The target was a nitroreductase family deazaflavin-dependent oxidoreductase from Actinomycetota.

Target sequence: MSMPDGMLRTMGKLNVPVYRLTRGRVMGKVGHAPVLLLTSIGRRSGQPRTAPVVFLADGANVIVIGSNAGNVREPAWSHNLKANVDAEVEIGSDRRLVSARVADGEERAELWRKMNAQYAGFDDYDERTSRDIAVFVLEPR

Starting binder sequence: MDDRAVLRALKRDFKKVKSPEELSRIQKKIVAFLRLKRRRVPNPYQKEFLSSLIDAILESDDSGPELRRLLDLALQALQAIIDQEEADDQ

Modelled complex:
């Protein structure tokens, strides 16, 4: 899931440098929701694109949801992960190469519930909209 | 005093810093301005960001290159907040 308030509009380009410099002390959480930096490969440009993203840790895996709260359009990094599964995550100072896959069926349902329990911003999605939202499992590679 | 004028002066002083004493002095002024803005911004996520940034600055090694970069980013954040406030007032 993208950051609340559309990545804190006023901070824009500052979010990533501040996160990296502070090793996640700044921008490492939004409320109770932990935040990582996700670097995906731009589907049109082929260039790396880095964004702060709310995540759930699930064993060795990292779970991210390809949606903004409400009925807003899919974030760019979600499109990128669908086009190229190779990505990198930074959690604080820890950088990992990951491969993305989309969860389905009961796995998706369970991960969706776990993410909602951690981050309340999903409560307002209607059932039809929530079914179309990709739940990504980012596996270490 | 006009917030934009205060920020402009801080940016000029920051560019001229040559000694650890000067760096410490400008750090205190930047932190004071960050605290002032934290009280005024209405968005709780902006308050959280500013609180975390202030804490990171105060915990930094006074002589480290990380502190200088962090203060530069703080000045950019202050600029972004002031620009947004003036846009909201229009």

All structures here were computed, so every effect on binding is a prediction and not a measurement.

With R69Y in the binder's fourth helix, predicted affinity fell sharply. R69 had rested against target L21, whereas the tyrosine variant could not be placed reliably on the target. Arginine can lay its flexible stem along a leucine and keep its charge in water, an arrangement that a rigid ring may have been unable to copy.

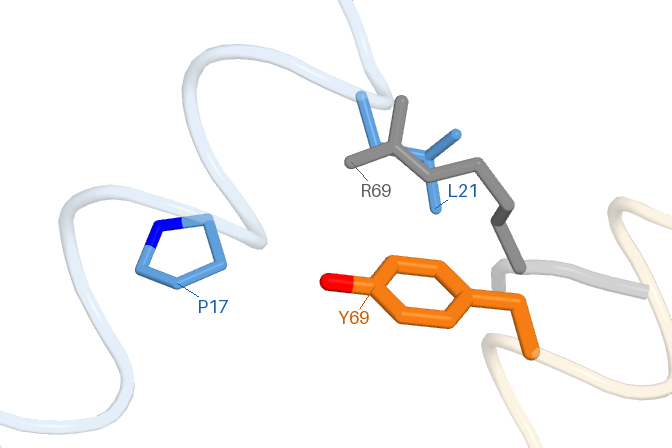
R69Y near target P17 and L21, with the old side chain in gray, the new one in orange and target residues in blue. Throughout, dashed lines are the polar contacts of just the one model drawn; the text counts only contacts that most of the models share.

S52T, in the binder's third helix, was predicted to diminish binding greatly. The serine had sat against V26 in a target loop, and with threonine the model found no convincing complex. Threonine keeps the hydroxyl but adds a methyl branch beside the backbone, which may have crowded the contact or strained the helix.

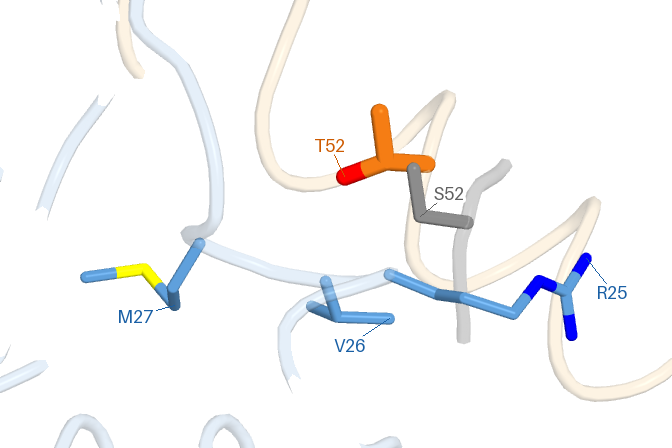
S52T with target R25, V26 and M27.

The E66V variant was much less likely to bind, by the model. E66, in helix 4, had formed a salt bridge with target R23, and no dependable binding geometry emerged with valine. Losing the negative charge beside an arginine was a plausible cause, though valine's poor fit to helices could also have contributed.

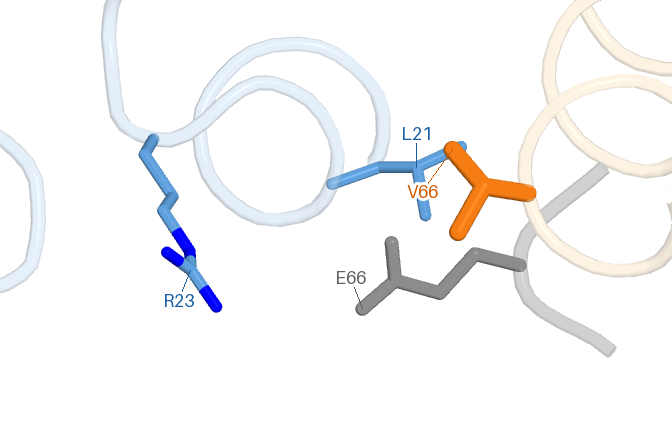
E66V with target L21 and R23.

L70Y brought a large predicted loss. This helix 4 leucine had made a hydrophobic contact with target L21, and the variant's placement was uncertain. A longer, flat side chain with a polar tip probably could not reproduce the fit between the leucines.

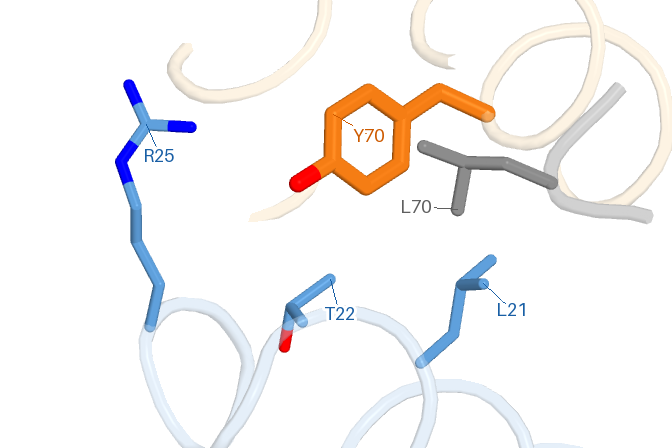
L70Y with target L21, T22 and R25.

Predicted affinity was far lower with A56W. The helix 3 alanine had only grazed target T22 and V26, and tryptophan left the model without a trustworthy arrangement of the two proteins. Whatever space lay beside the alanine was apparently too small for an indole ring.

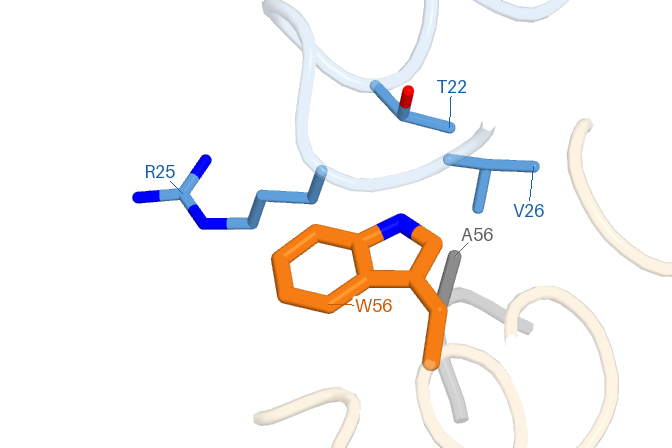
A56W with target T22, R25 and V26.

Q84L also caused a steep fall in predicted affinity. Q84, toward the end of helix 4, had just brushed target T10, yet the leucine variant had no well-defined bound position. So faint an original contact did not explain the size of the effect.

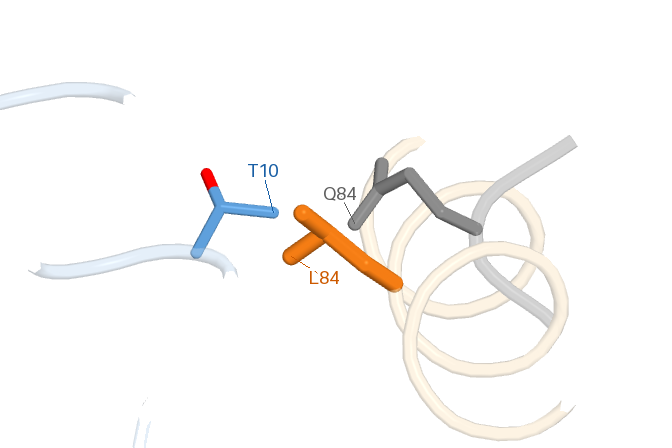
Q84L with target T10.

For S52L, the predicted loss was large. The serine's contact with target V26 gave way to a complex that could not be modelled with confidence. Leucine would ordinarily suit a valine neighbor, so the result suggested that space mattered more here than added hydrophobic surface.

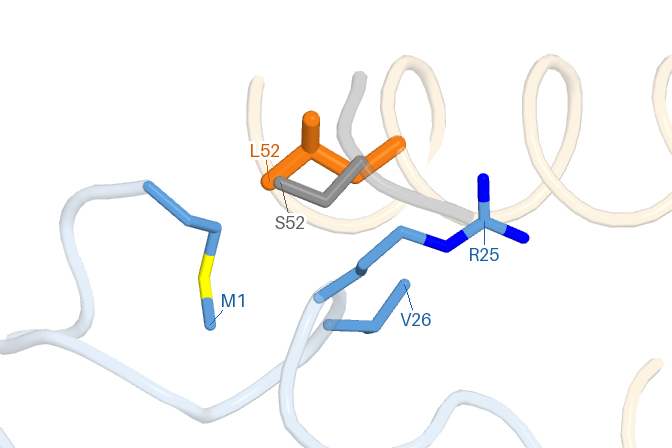
S52L with target M1, R25 and V26.

L73I was predicted to boost binding. In helix 4, L73 had lain against P17, V18 and L21 of the target helix, while isoleucine kept only V18. Elsewhere, binder Y45 gained contact with target M7, and binder Q46 settled against target T10. Moving the side chain's branch closer to the backbone may have let the binder seat differently, trading local contacts for others along helix 3. This variant became the running best.

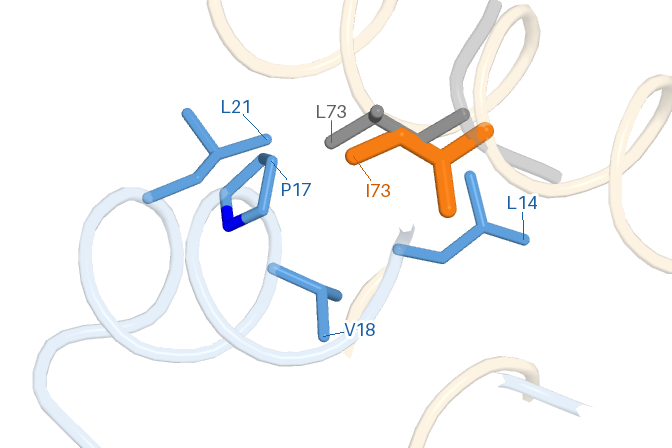
L73I with target L14, P17, V18 and L21.

Adding L53I to that design made predicted affinity fall a long way. L53, in helix 3, had been in only marginal contact with target V18 and V26, and the variant did not dock convincingly. Those light contacts gave no clear explanation, although the same exchange of isomers had evidently worked differently at position 73.

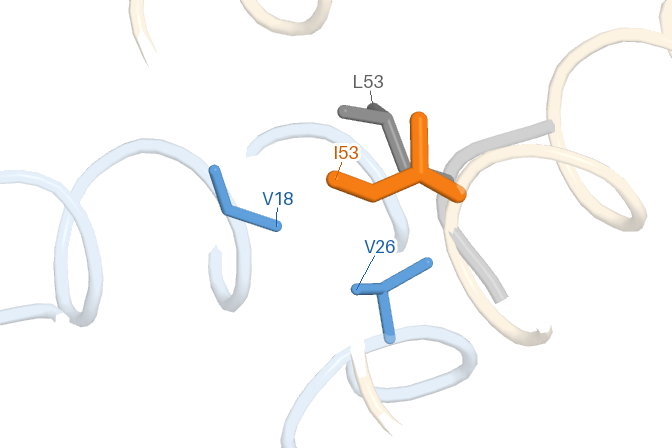
L53I with target V18 and V26.

Predicted affinity rose with E48Q. Both the glutamate and the glutamine at this helix 3 position hydrogen-bonded to the backbone of target G31, so the contacts alone did not account for the gain. A neutral amide may have been cheaper to withdraw from water than a carboxylate, and it can donate as well as accept hydrogen bonds. E48Q joined L73I in the running best.

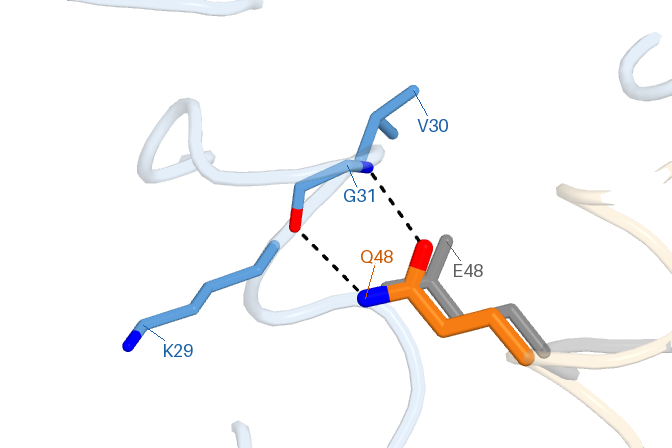
E48Q with target K29, V30 and G31.

S52M left the binder far less likely to bind, by the model. Serine had still been touching target V26 in the running best, but methionine yielded no reliable complex. Even a flexible, unbranched side chain was not accommodated, which again suggested limited room.

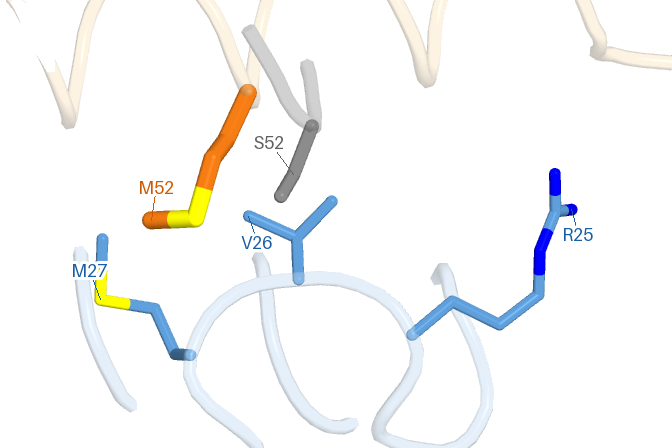
S52M with target R25, V26 and M27.

A80R gave a predicted gain. In the running best, this helix 4 alanine had no consistent contact with the target. Arginine reached target M11, lying against it and hydrogen-bonding to its backbone, and binder L50 also came into contact with M11. Arginine's hydrocarbon stem and hydrogen-donating tip plausibly suited a methionine with an accessible backbone carbonyl. The substitution was carried forward with L73I and E48Q.

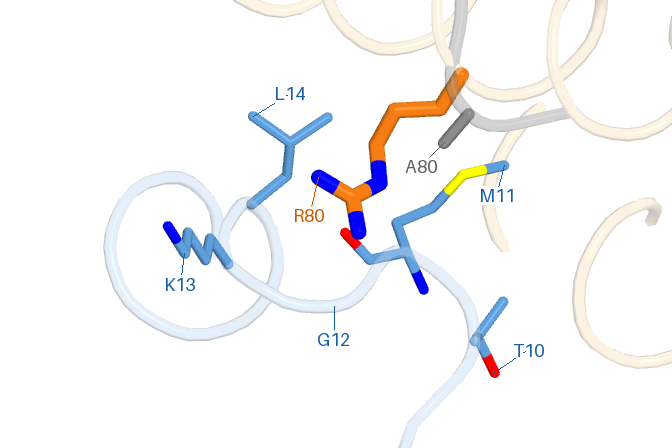
A80R with target T10, M11, G12, K13 and L14.

With D88E, predicted affinity was essentially unchanged. Neither residue made a lasting target contact from this position near the binder's C-terminus, so lengthening the acidic side chain probably had little to affect. The running best kept D88.

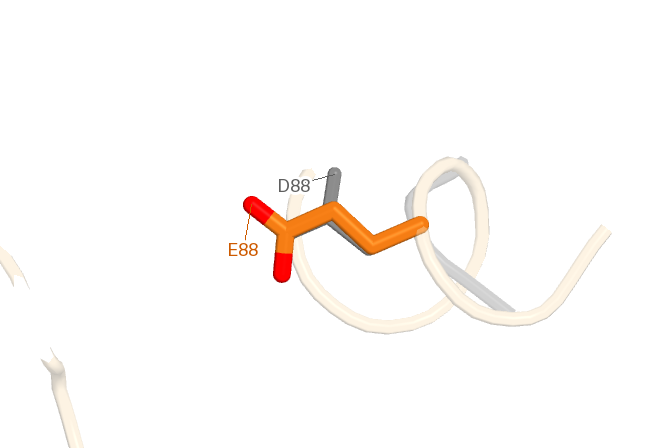
D88E, with no target residue close enough to be drawn.

S52D was predicted to leave binding about the same. Aspartate sat against target V26 as serine had, and it formed no salt bridge with nearby target R25. Unlike threonine, leucine and methionine, which had been tried in earlier backgrounds, it was both short and unbranched at the first side-chain carbon. That shape may have explained its tolerance, but S52 was retained.

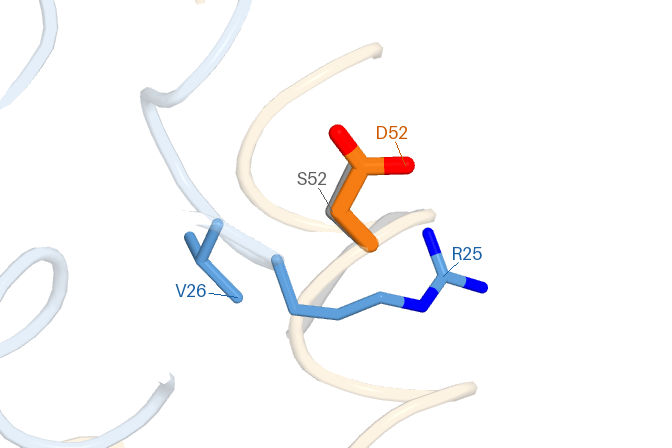
S52D with target R25 and V26.

Predicted affinity held steady with A56V. Where alanine had skimmed target T22 and V26, valine made firmer contact with T22 and R25. The position thus seemed to have room for a modest enlargement, though not for tryptophan. The closer contact brought no evident benefit, and the substitution was not kept.

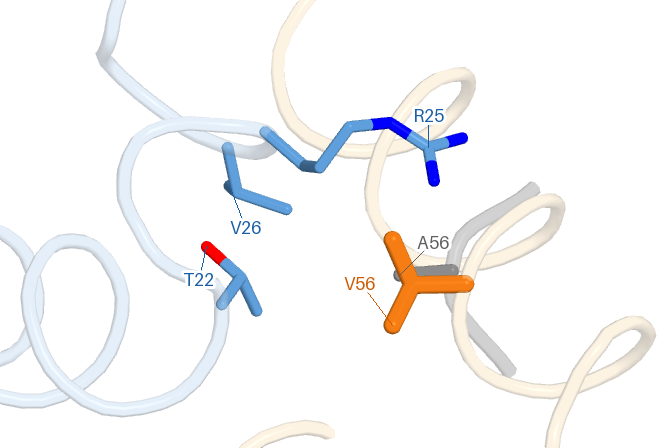
A56V with target T22, R25 and V26.

The reversion I73L made little difference to predicted affinity. Leucine regained target P17 and L21 alongside V18, while binder L50 lost its contact with target M11. The earlier advantage of isoleucine therefore appeared to depend on the background, fading once Q48 and R80 were present. I73 stayed in the running best.

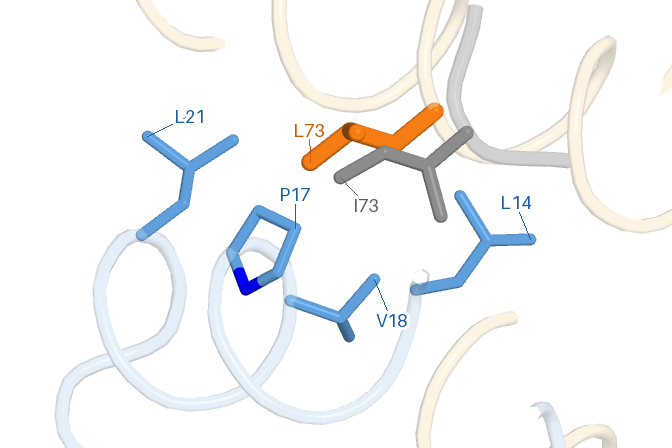
I73L with target L14, P17, V18 and L21.

Q48H was predicted to diminish binding severely. Glutamine's hydrogen bond to the backbone of target G31 disappeared, and histidine found no stable partner. The losses spread along helix 3, with binder Y45 leaving target G31, Q46 no longer resting against T10, and L50 leaving M11. Histidine's ring probably could not place a polar atom where glutamate and glutamine had, which suggested that this bond helped position the helix.

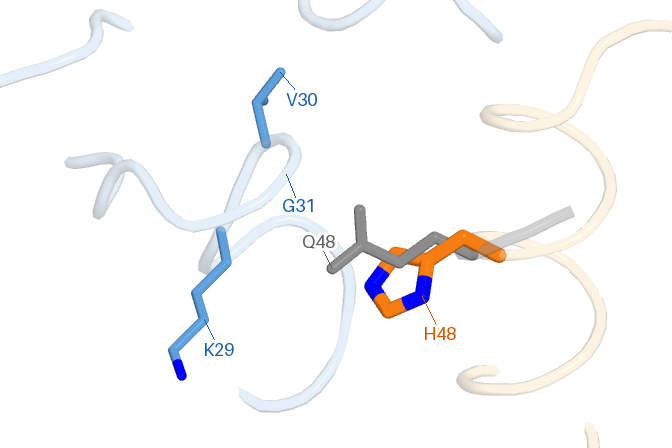
Q48H with target K29, V30 and G31.

Predicted affinity was much lower for L70H. Leucine's firm contact with target L21 became a glancing approach to L21 and T22. Binder L53 gained contact with target V26 and binder I73 with L21, but binder Q46 lost its hydrogen bond to the T10 backbone and its side-chain contact with T10 and M11. The polar ring was probably a poor partner for L21, and the distant changes suggested that the binder had shifted.

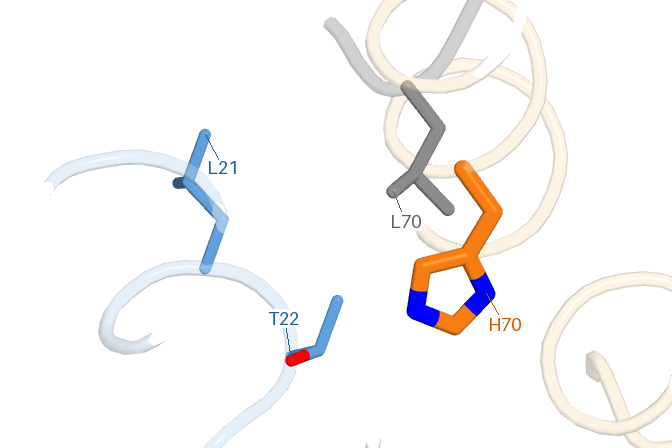
L70H with target L21 and T22.

L70V produced a large predicted loss, even though valine still touched target L21. Binder Q46 again gave up its hydrogen bond to T10 and its contacts with T10 and M11. New contacts from binder Q46 and F49 to target M7, and from binder A77 to M11, did not compensate. Taken with tyrosine and histidine, this suggested that position 70 needed leucine's particular length and shape to hold the binder in register.

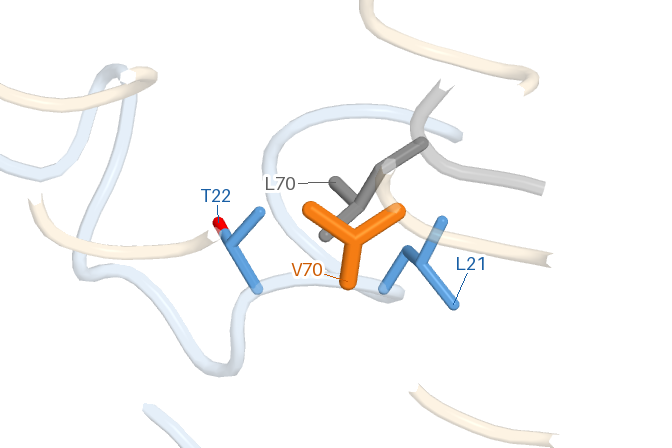
L70V with target L21 and T22.

The best design overall combined E48Q, L73I and A80R. Its predicted affinity was far higher than that of the starting binder, and its interface was modelled with confidence.

Final binder sequence: MDDRAVLRALKRDFKKVKSPEELSRIQKKIVAFLRLKRRRVPNPYQKQFLSSLIDAILESDDSGPELRRLLDIALQALQRIIDQEEADDQ

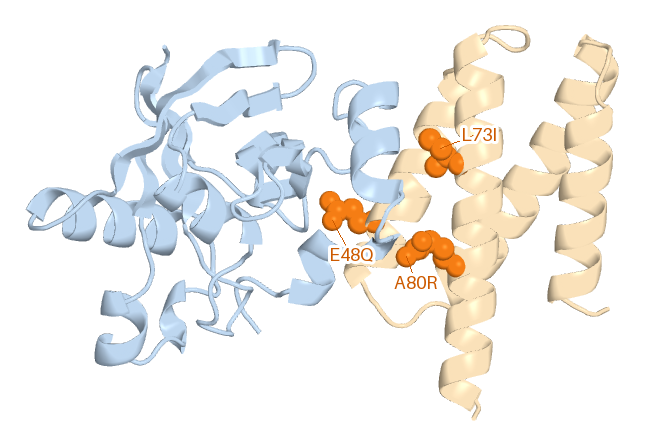
The whole final complex, with the target in pale blue, the binder in pale orange and the side chains that differ from the start as orange spheres.

The predictions favored a binder that covered the hydrophobic face of the target helix and the following loop with closely fitted side chains. From helix 3, the aromatic F49 touched target T10, M11, V18, V26 and M27, while Y45 covered P4, M7, V30 and G31. Binder L50 and I81 added hydrophobic contact at M11, and Q76 lay against L14. These positions were never varied, so their roles rested on the modelled contacts alone. Against target L21, the model preferred leucine at 70 and arginine over tyrosine at 69. Beside V18, position 73 accepted either isoleucine or leucine once the other substitutions were in place.

The favored polar contacts were largely with the target's backbone: Q46 to T10, glutamine at 48 to G31, and arginine at 80 to M11. Acidic side chains suited the target's arginines, with binder E59 and E66 both pairing with R25 in the final complex, although E66 had begun beside R23. Near the target loop, the predictions called for compact residues, serine or aspartate at 52 and alanine or valine at 56. They argued against threonine or long hydrophobic residues at 52, tryptophan at 56, histidine at 48, valine at 66, and any of the replacements tried at 70. L53I and Q84L were also disfavored, showing that a residue with little target contact was not necessarily free to change.